Designing an antibody Fv against a Photorhabdus adhesin

A surface that mixes charges, bare backbone and small nonpolar patches poses a chemical problem: every polar group a binder covers loses its water and needs a replacement partner. This site on a Photorhabdus adhesin was such a surface, with strands bearing leucine, alanine and arginine, bordered by loops rich in glycine and acidic residues. All structures and outcomes here were computed, and none was tested by experiment.

Target sequence, possibly one domain of the protein: MDISIESSALTLETDGQLLDNQQGRILSEGATTVTSGQLDNTAGRLQSGGDMTVDTRGHWLANPRNTNPKGGQLLSGGHLTLRTGDINNTGGMIAADGKTTLTSTALNNTQGLDRLNGDTGAWAA

Starting Fv: VH: EVKLLESGGGLVKPGGSLKLSCTASGISLSKFRISWVRQIPEKRLEWVASILNPSLPRYPDSVAGRFTISRDNVRNILYLQMSSLRSEDTALYYCARQFFFPYWGQGTLVTVSS VL: DIVMTQAAFSNPVTLGTSASISCRSTKSLDSGGLYDSVYWYLQKPGQSPQLLIYQASNRASGVPNRFSSSGSGTDFTLRISRVEAEDVGVYYCAQSLFKSTTFGGGTKLEIK

The predicted pose of the binder on its target:
């Protein structure tokens, strides 16, 4: 899904389906809440001006680079809460101005999460 | 119709304190990031505080530690508590919605002078 | 921190001709996804600032289409076609991070 949205607050619910934001932009001035199945933010931009909560209901989150040199961008202007399955952040950026809380059933099961290091931007506190 | 009305400005000595208020109608201050922006009379604009999540107020280095932004959601009033004021803090202080800054008040003048 | 730089004055323009106002940022505004795009404001004498352009190219409600914006990376331009007397004022560019906002120093538009 390639969406460019400007709103004071944003709620995205896909009823357990894939949220496809590859090379897309989903922008919110305020808080953003995402409840989806798989979330594909490859080379995309998902950004909030306020707190962000993403719940993929145990499904994977992809935030890697592909042809876009900046990679996936998952950015919160407040606190960031991610509840996901496996996370692919190869060459991507996941950052918050506040605290980031990550809860993943797959991460807890592996202990050895493959740390997919992207450029770690400095704007997250 | 969105209306923002600033008050609480006045003359204060260096080292003193003031508390500014911004009363809002037609907009809920808890749903938008609201900012204080100051302007040296008909000169530069400078952002000096913003807030949305009350645990995450934001300030530039020029005022950090001296200014405190807060909000009363029930009365829909934004505040700027200013302390340790300096002559360079003399400005017209606007309350404005951040992102796009589509709504501005008329400003309240703060003068810091001996 | 991002600095937005503008010249203090535009070249004076004749009514009915075009004007351009430049703005430069110290960092690319499309890179990294950390930033919203450039915003443009007009402050007419004795008034509060008013929004002209948001997110690089979108005109605010009620802004005539003779106002347009272009640019990318670090260089941005506001263009005013068919300048009118009411366009006199100071033009500010800005960018907004969710934790901070930076304004340019303003460019005064003058009519010959």
């Amino acid at each position: 899904m390639d969406i460019s949205i400007e709103s004071s607050a944003l709620t995205l619910e896909t009823d357990g389906q894939l949220l496809d934001n590859q090379q897309g932009r989903i922008l919110s001035e305020g808080a953003t809440t995402v409840t989806s199945g798989q979330l594909d933010n490859t080379a995309g931009r998902l950004q909030s001006g306020g707190d962000m909560t993403v719940d993929t209901r145990g499904h994977w989150l992809a935030n890697p680079r592909n042809t876009n040199p900046k990679g996936g961008q998952l950015l919160s202007g407040g606190h960031l809460t991610l509840r996901t399955g496996d996370i692919n952040n190869t060459g991507g950026m996941i950052a918050a101005d506040g605290k980031t809380t990550l809860t993943s059933t797959a991460l807890n099961n592996t202990q050895g999460l493959d740390r997919l290091n992207g450029d770690t931007g400095a704007w997250a506190a | 119709e969105v209306k923002l009305l600033e008050s609480g400005g006045g003359l204060v000595k260096p080292g003193g304190s003031l508390k500014l208020s911004c009363t809002a109608s037609g907009i809920s201050l808890s749903k938008f990031r609201i900012s204080w922006v100051r302007q040296i009379p008909e000169k530069r604009l400078e952002w000096v505080a913003s807030i949305l999540n009350p645990s995450l107020p934001r300030y530039p280095d020029s005022v950090a530690g001296r200014f405190t932004i807060s909000r009363d959601n029930v009365r829909n009033i934004l505040y700027l508590q200013m302390s340790s004021l300096r002559s360079e803090d003399t400005a017209l202080y606007y309350c404005a919605r951040q992102f796009f800054f589509p709504y501005w008040g008329q400003g309240t003048l703060v003068t810091v002078s001996s | 921190d991002i600095v937005m730089t503008q010249a203090a004055f535009s070249n004076p323009v004749t009514l009915g001709t075009s004007a351009s106002i430049s703005c430069r940022s110290t960092k690319s505004l499309d890179s990294g996804g950390l930033y919203d795009s450039v915003y443009w404001y007009l402050q007419k004498p004795g008034q509060s600032p008013q929004l002209l352009i948001y997110q690089a190219s979108n005109r605010a409600s009620g802004v005539p289409n003779r106002f347009s914006s272009s640019g990318s990376g670090t260089d941005f331009t506001l263009r005013i076609s068919r300048v009118e007397a009411e366009d006199v004022g100071v033009y500010y560019c800005a960018q907004s991070l969710f934790k901070s906002t930076t304004f340019g120093g303003g460019t005064k538009l003058e009519i010959k």

Residues are numbered sequentially along each chain, without an antibody numbering scheme. Each round applied swaps to the template, meaning the best design so far.

1. The first round combined heavy-chain R33→L/L56→F/R97→S. R33 had hydrogen-bonded to the backbone of target G49 and G77, L56 had rested against target G78, H79 and G98, and R97 had formed a salt bridge with target E29. Against the template, predicted binding was worse, and the swaps were dropped. The variant could not be placed reliably on the target. Losing the arginines probably removed polar anchors, although the bulkier residue at 56 may also have contributed.

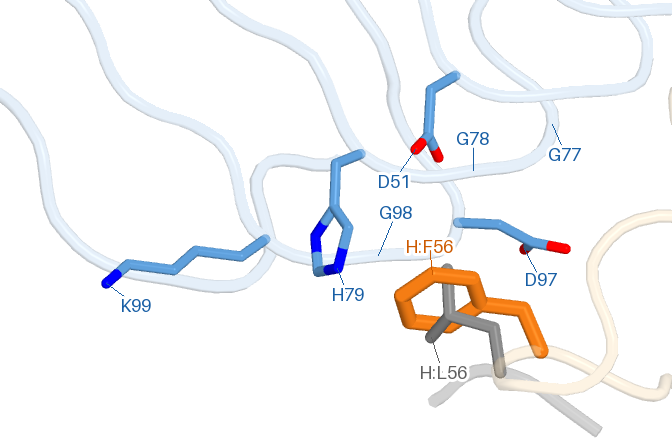
Heavy-chain L56→F near target G78, H79 and G98, with the old side chain gray, the new one orange and target residues blue. Dashes in these pictures mark polar contacts in a single prediction; the description keeps to bonds found in a majority of the models.

2. Heavy-chain F32→Y added a hydroxyl to a CDR-H1 ring that lay against target S8. Predicted affinity stayed about the same, so the template was kept. The tyrosine touched target S8 and E29 but made no hydrogen bond, which may explain why it offered no advantage here.

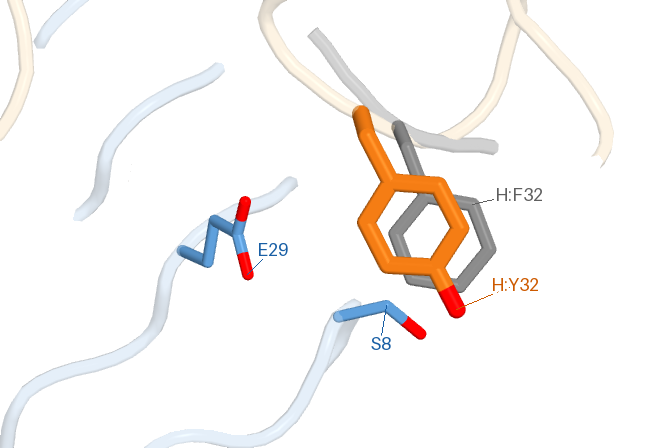
Heavy-chain F32→Y beside target S8 and E29.

3. Heavy-chain S55→R/R58→F came with light-chain G33→L. S55 had hydrogen-bonded to target H79, R58 had held target D97 by a salt bridge and a backbone hydrogen bond, and G33 had only grazed target R45, Q47, Q73 and L75. With these swaps, modelled binding appeared diminished, and they were discarded. No dependable pose emerged. Phenylalanine cannot reproduce arginine's grip on an aspartate, a plausible cause that this combination could not isolate.

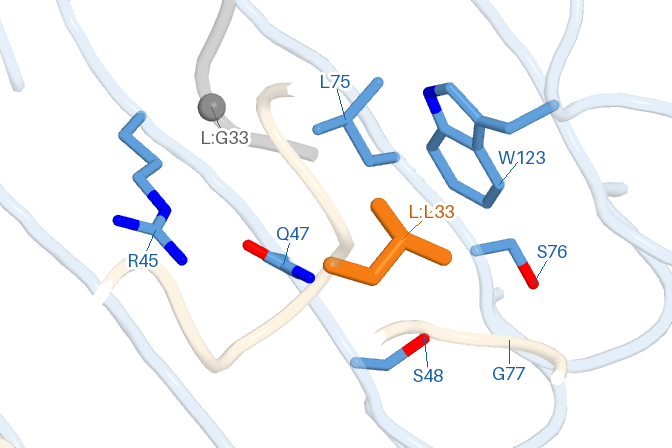
Light-chain G33→L, laid onto the earlier design's pose, near target R45, Q47 and L75.

4. Heavy-chain L52→Y was paired with light-chain Y35→E/F98→L. L52 had touched target G50, Y35 had lacked a steady partner, and F98 had covered target G49 and G77. The computed call was better, and this became the template. The pose shifted. Y52 spread across target G50, D51 and G78 and hydrogen-bonded to the D51 backbone, E35 met target K70, and L98 settled against target Q47, L75, S76, A96 and L116. Heavy-chain R33 gained a salt bridge to target D97, while hydrogen bonds to target G49 and from heavy-chain N53 to target D51 were lost. Each new side chain plausibly suited its surroundings, but none could be credited alone.

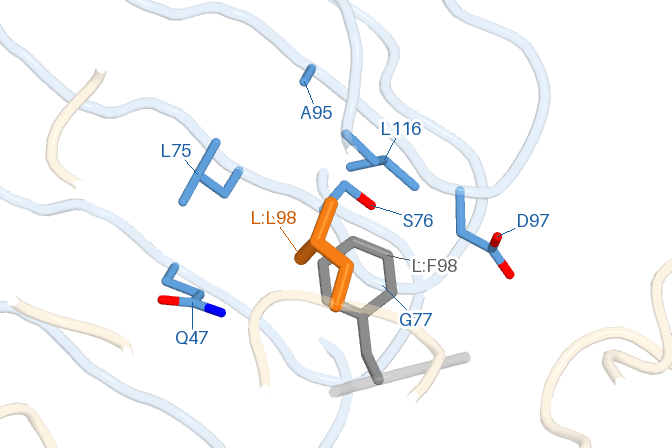
Light-chain F98→L among target Q47, L75, S76 and L116.

5. Light-chain L98→R changed the CDR-L3 residue seated against target L75, A96 and L116. The predicted verdict was a large loss, and leucine stayed. The model found no convincing pose. This lone swap suggested that the largely nonpolar patch could not accommodate a long, charged side chain, which is costly to strip of water.

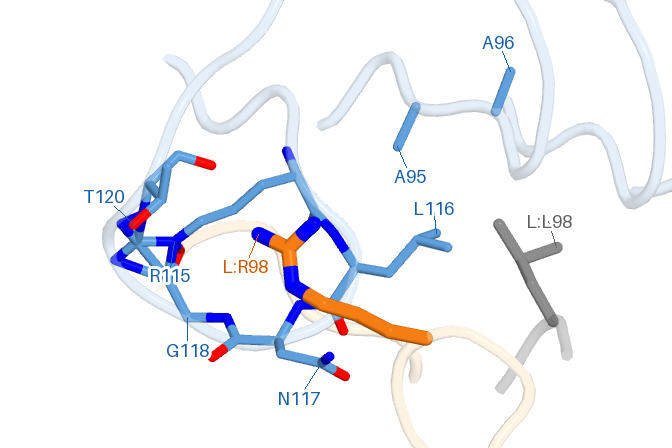
Light-chain L98→R, laid onto the earlier design's pose, near target A95, A96 and L116.

6. Heavy-chain Y52→F accompanied light-chain G32→R/L98→F. Y52 had bonded to the target D51 backbone, G32 had brushed target M93 and L113, and L98 had occupied the patch around target L75. The variant was predicted to bind worse than the template, which stood. F52 touched target G30 and G50 without the hydrogen bond, R32 made little contact, and F98 kept target L75 and A96 but lost Q47 and L116. The missing hydroxyl or the ring's poorer fit at 98 may have been responsible.

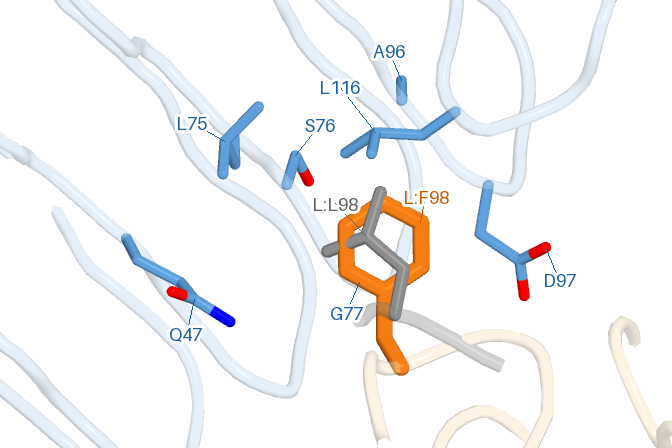
Light-chain L98→F near target L75, G77, A96 and D97.

7. Heavy-chain F101→Y was joined by light-chain G33→L. F101 had skimmed target E6 and E29, and the G33 backbone had hydrogen-bonded to target Q73. Predicted affinity was essentially unchanged, and neither swap was kept. Y101 found no steady partner, while L33 retained the bond and reached target L113. A backbone bond needs no particular side chain, which probably explained the tolerance at 33.

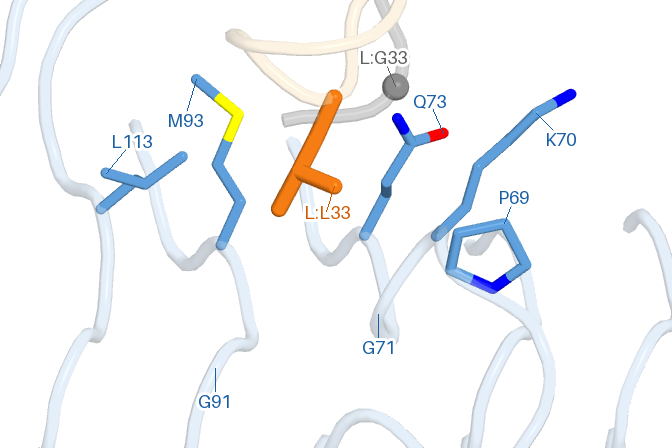
Light-chain G33→L near target Q73, M93 and L113.

8. Heavy-chain Y52→N came with light-chain D36→W/Y54→F. Y52 had covered target G50, D51 and G78, D36 had made a salt bridge to target K70 and a backbone hydrogen bond to target R45, and framework Y54 had lain at the edge of target S4 and L27. In their presence, computed binding appeared weaker, so the template remained. N52 hydrogen-bonded to target D97 instead, W36 leaned on target R45, and F54 touched target S4. These contacts apparently failed to repay the lost ring packing and charge pair.

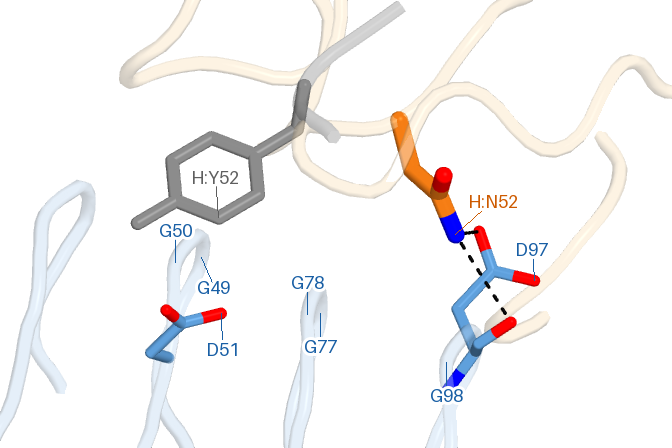
Heavy-chain Y52→N near target G50, D51, G78 and D97.

9. Heavy-chain F101→R was combined with light-chain L97→V/L98→R. F101 had been marginal near target E6 and E29, L97 had touched target L75 and L116 while its backbone bonded to target Q47, and L98 had packed alongside. The computed call was far worse, and the swaps were rejected. No reliable complex was obtained. L98→R had been enough for such a loss in round 5, so little could be learned about its companions.

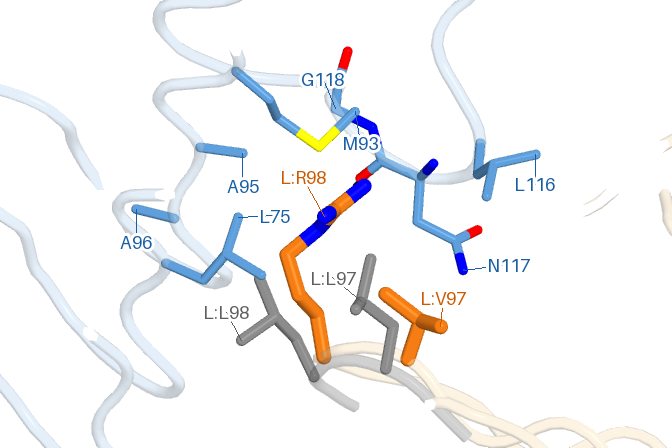
Light-chain L98→R and L97→V near target L75, A96 and L116.

10. Heavy-chain F32→Y/Y52→S/F100→K altered an aromatic residue in each CDR of that chain. F32 had contacted target S7, S8 and E29, Y52 the loops at target G50 and G78, and F100 target L27, S28 and E29. The predicted verdict was a heavy loss, leaving the template in place. The pose was too uncertain to interpret. Since F32→Y had been tolerated earlier, removal of the rings at 52 and 100 was the likelier cause.

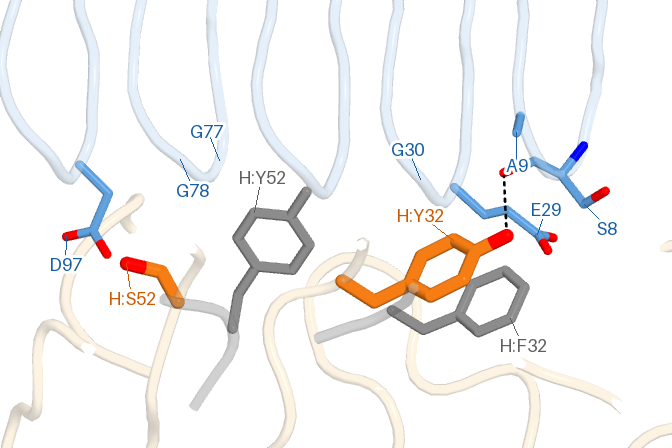
Heavy-chain F32→Y and Y52→S, with target S8, E29, G78 and D97.

11. Light-chain D36→E lengthened the CDR-L1 acid that paired with target K70 and bonded through its backbone to target R45. Relative to the template, predicted binding was better, and the swap was carried forward. E36 kept both interactions, packed against K70 and added a salt bridge to target R25. The extra methylene probably let the same charge sit more comfortably among these basic residues.

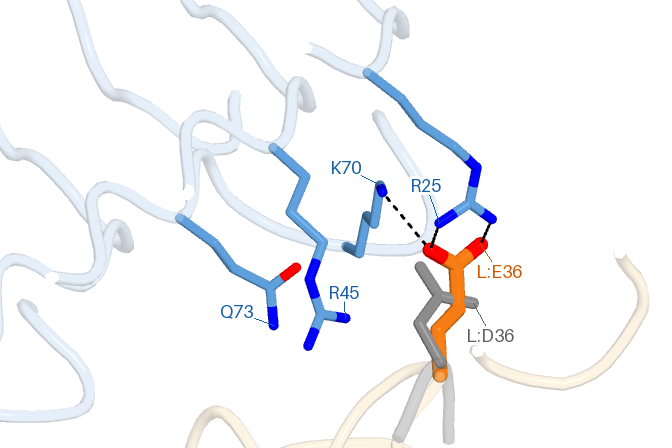
Light-chain D36→E among target R25, R45, K70 and Q73.

12. Heavy-chain L56→S went with light-chain G32→L/L97→G. L56 had only brushed target D97 and G98, G32 had been similarly remote from target M93 and L113, and L97 had contacted target L75 and, through its backbone, Q47. Predicted affinity fell sharply, and nothing was retained. No trustworthy pose resulted. Glycine at 97 would remove nonpolar packing and could loosen CDR-L3, making it the leading, though unproven, suspect.

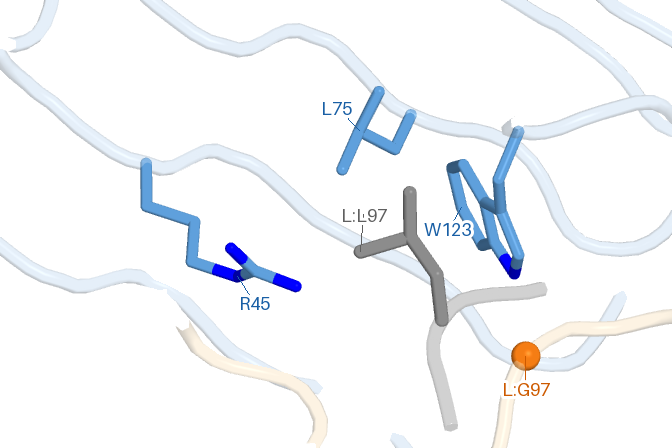
Light-chain L97→G near target R45, L75 and W123.

13. Heavy-chain K31→G/F32→Y/L56→Q came next. K31 had grazed target E29 and G30, F32 had rested on target S8 and E29, and L56 had remained peripheral to target D97 and G98. With these swaps, modelled binding appeared enhanced, giving a new template. Y32 packed on target S7, S8, E29 and G30 and hydrogen-bonded to the S8 backbone, and the backbone of heavy-chain F101 bonded to target E29. G31 and Q56 made little contact. F32→Y alone had been neutral in round 2, so any benefit from it presumably depended on the shifted pose or the accompanying swaps.

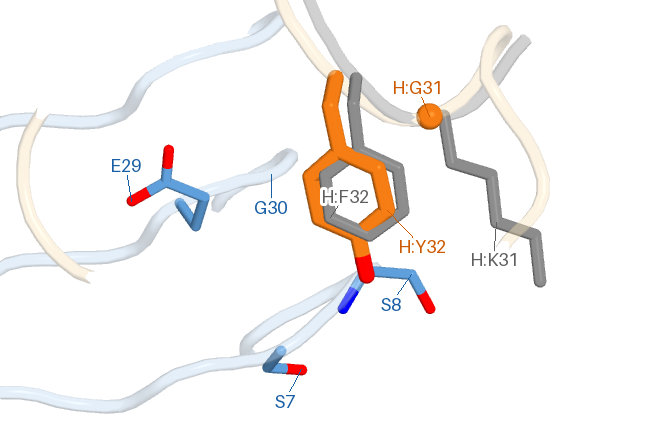
Heavy-chain F32→Y and K31→G beside target S7, S8, E29 and G30.

14. Light-chain N58→L/K99→R replaced a hydrogen-bond partner of target R25 and a salt-bridge partner of target D97. The computed call was better, and both swaps were adopted. L58 packed against R25, and R99 preserved the bridge to D97. Light-chain Q55 gained hydrogen bonds to target R25 and R45, and heavy-chain N53 met target H79, while light-chain E35 lost a backbone bond to R45. The gain may have come from this rearrangement as much as from either new side chain.

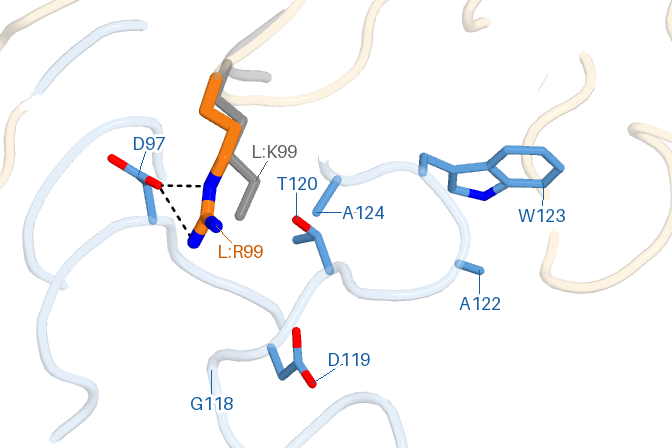
Light-chain K99→R near target D97, T120 and A124.

The round 14 design was the best overall, with a confidently modelled interface and predicted binding far better than the start. It carried heavy-chain K31→G/F32→Y/L52→Y/L56→Q and light-chain Y35→E/D36→E/N58→L/F98→L/K99→R.

Final Fv: VH: EVKLLESGGGLVKPGGSLKLSCTASGISLSGYRISWVRQIPEKRLEWVASIYNPSQPRYPDSVAGRFTISRDNVRNILYLQMSSLRSEDTALYYCARQFFFPYWGQGTLVTVSS VL: DIVMTQAAFSNPVTLGTSASISCRSTKSLDSGGLEESVYWYLQKPGQSPQLLIYQASLRASGVPNRFSSSGSGTDFTLRISRVEAEDVGVYYCAQSLLRSTTFGGGTKLEIK

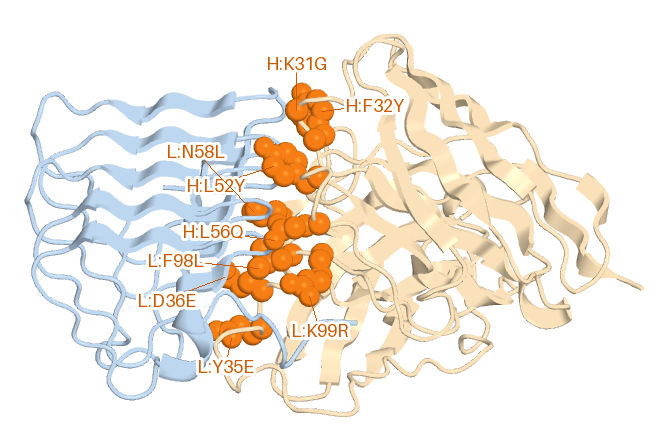
The final complex, with the target pale blue, the binder pale orange and side chains that differ from the start as orange spheres.

The predictions favored matching each part of this target separately. Its acidic loops suited arginines: heavy-chain R33 and R58 and light-chain R99 at target D97, and heavy-chain R97 at target E6 and E29. The basic region around target R45 and K70 suited acids, with glutamate preferred over aspartate at light-chain 36. Exposed loop backbone suited tyrosines at heavy-chain 32 and 52, which could both pack and hydrogen-bond. The nonpolar patch around target L75 and A96 suited leucines at light-chain 97 and 98, while heavy-chain F100 covered target L27.

The clearest thing to avoid was arginine at light-chain 98. The predictions also disfavored designs that removed the anchoring arginines, gave up tyrosine at heavy-chain 52 or the ring at heavy-chain 100, or shrank light-chain L97, although each of those changes was seen only alongside other swaps.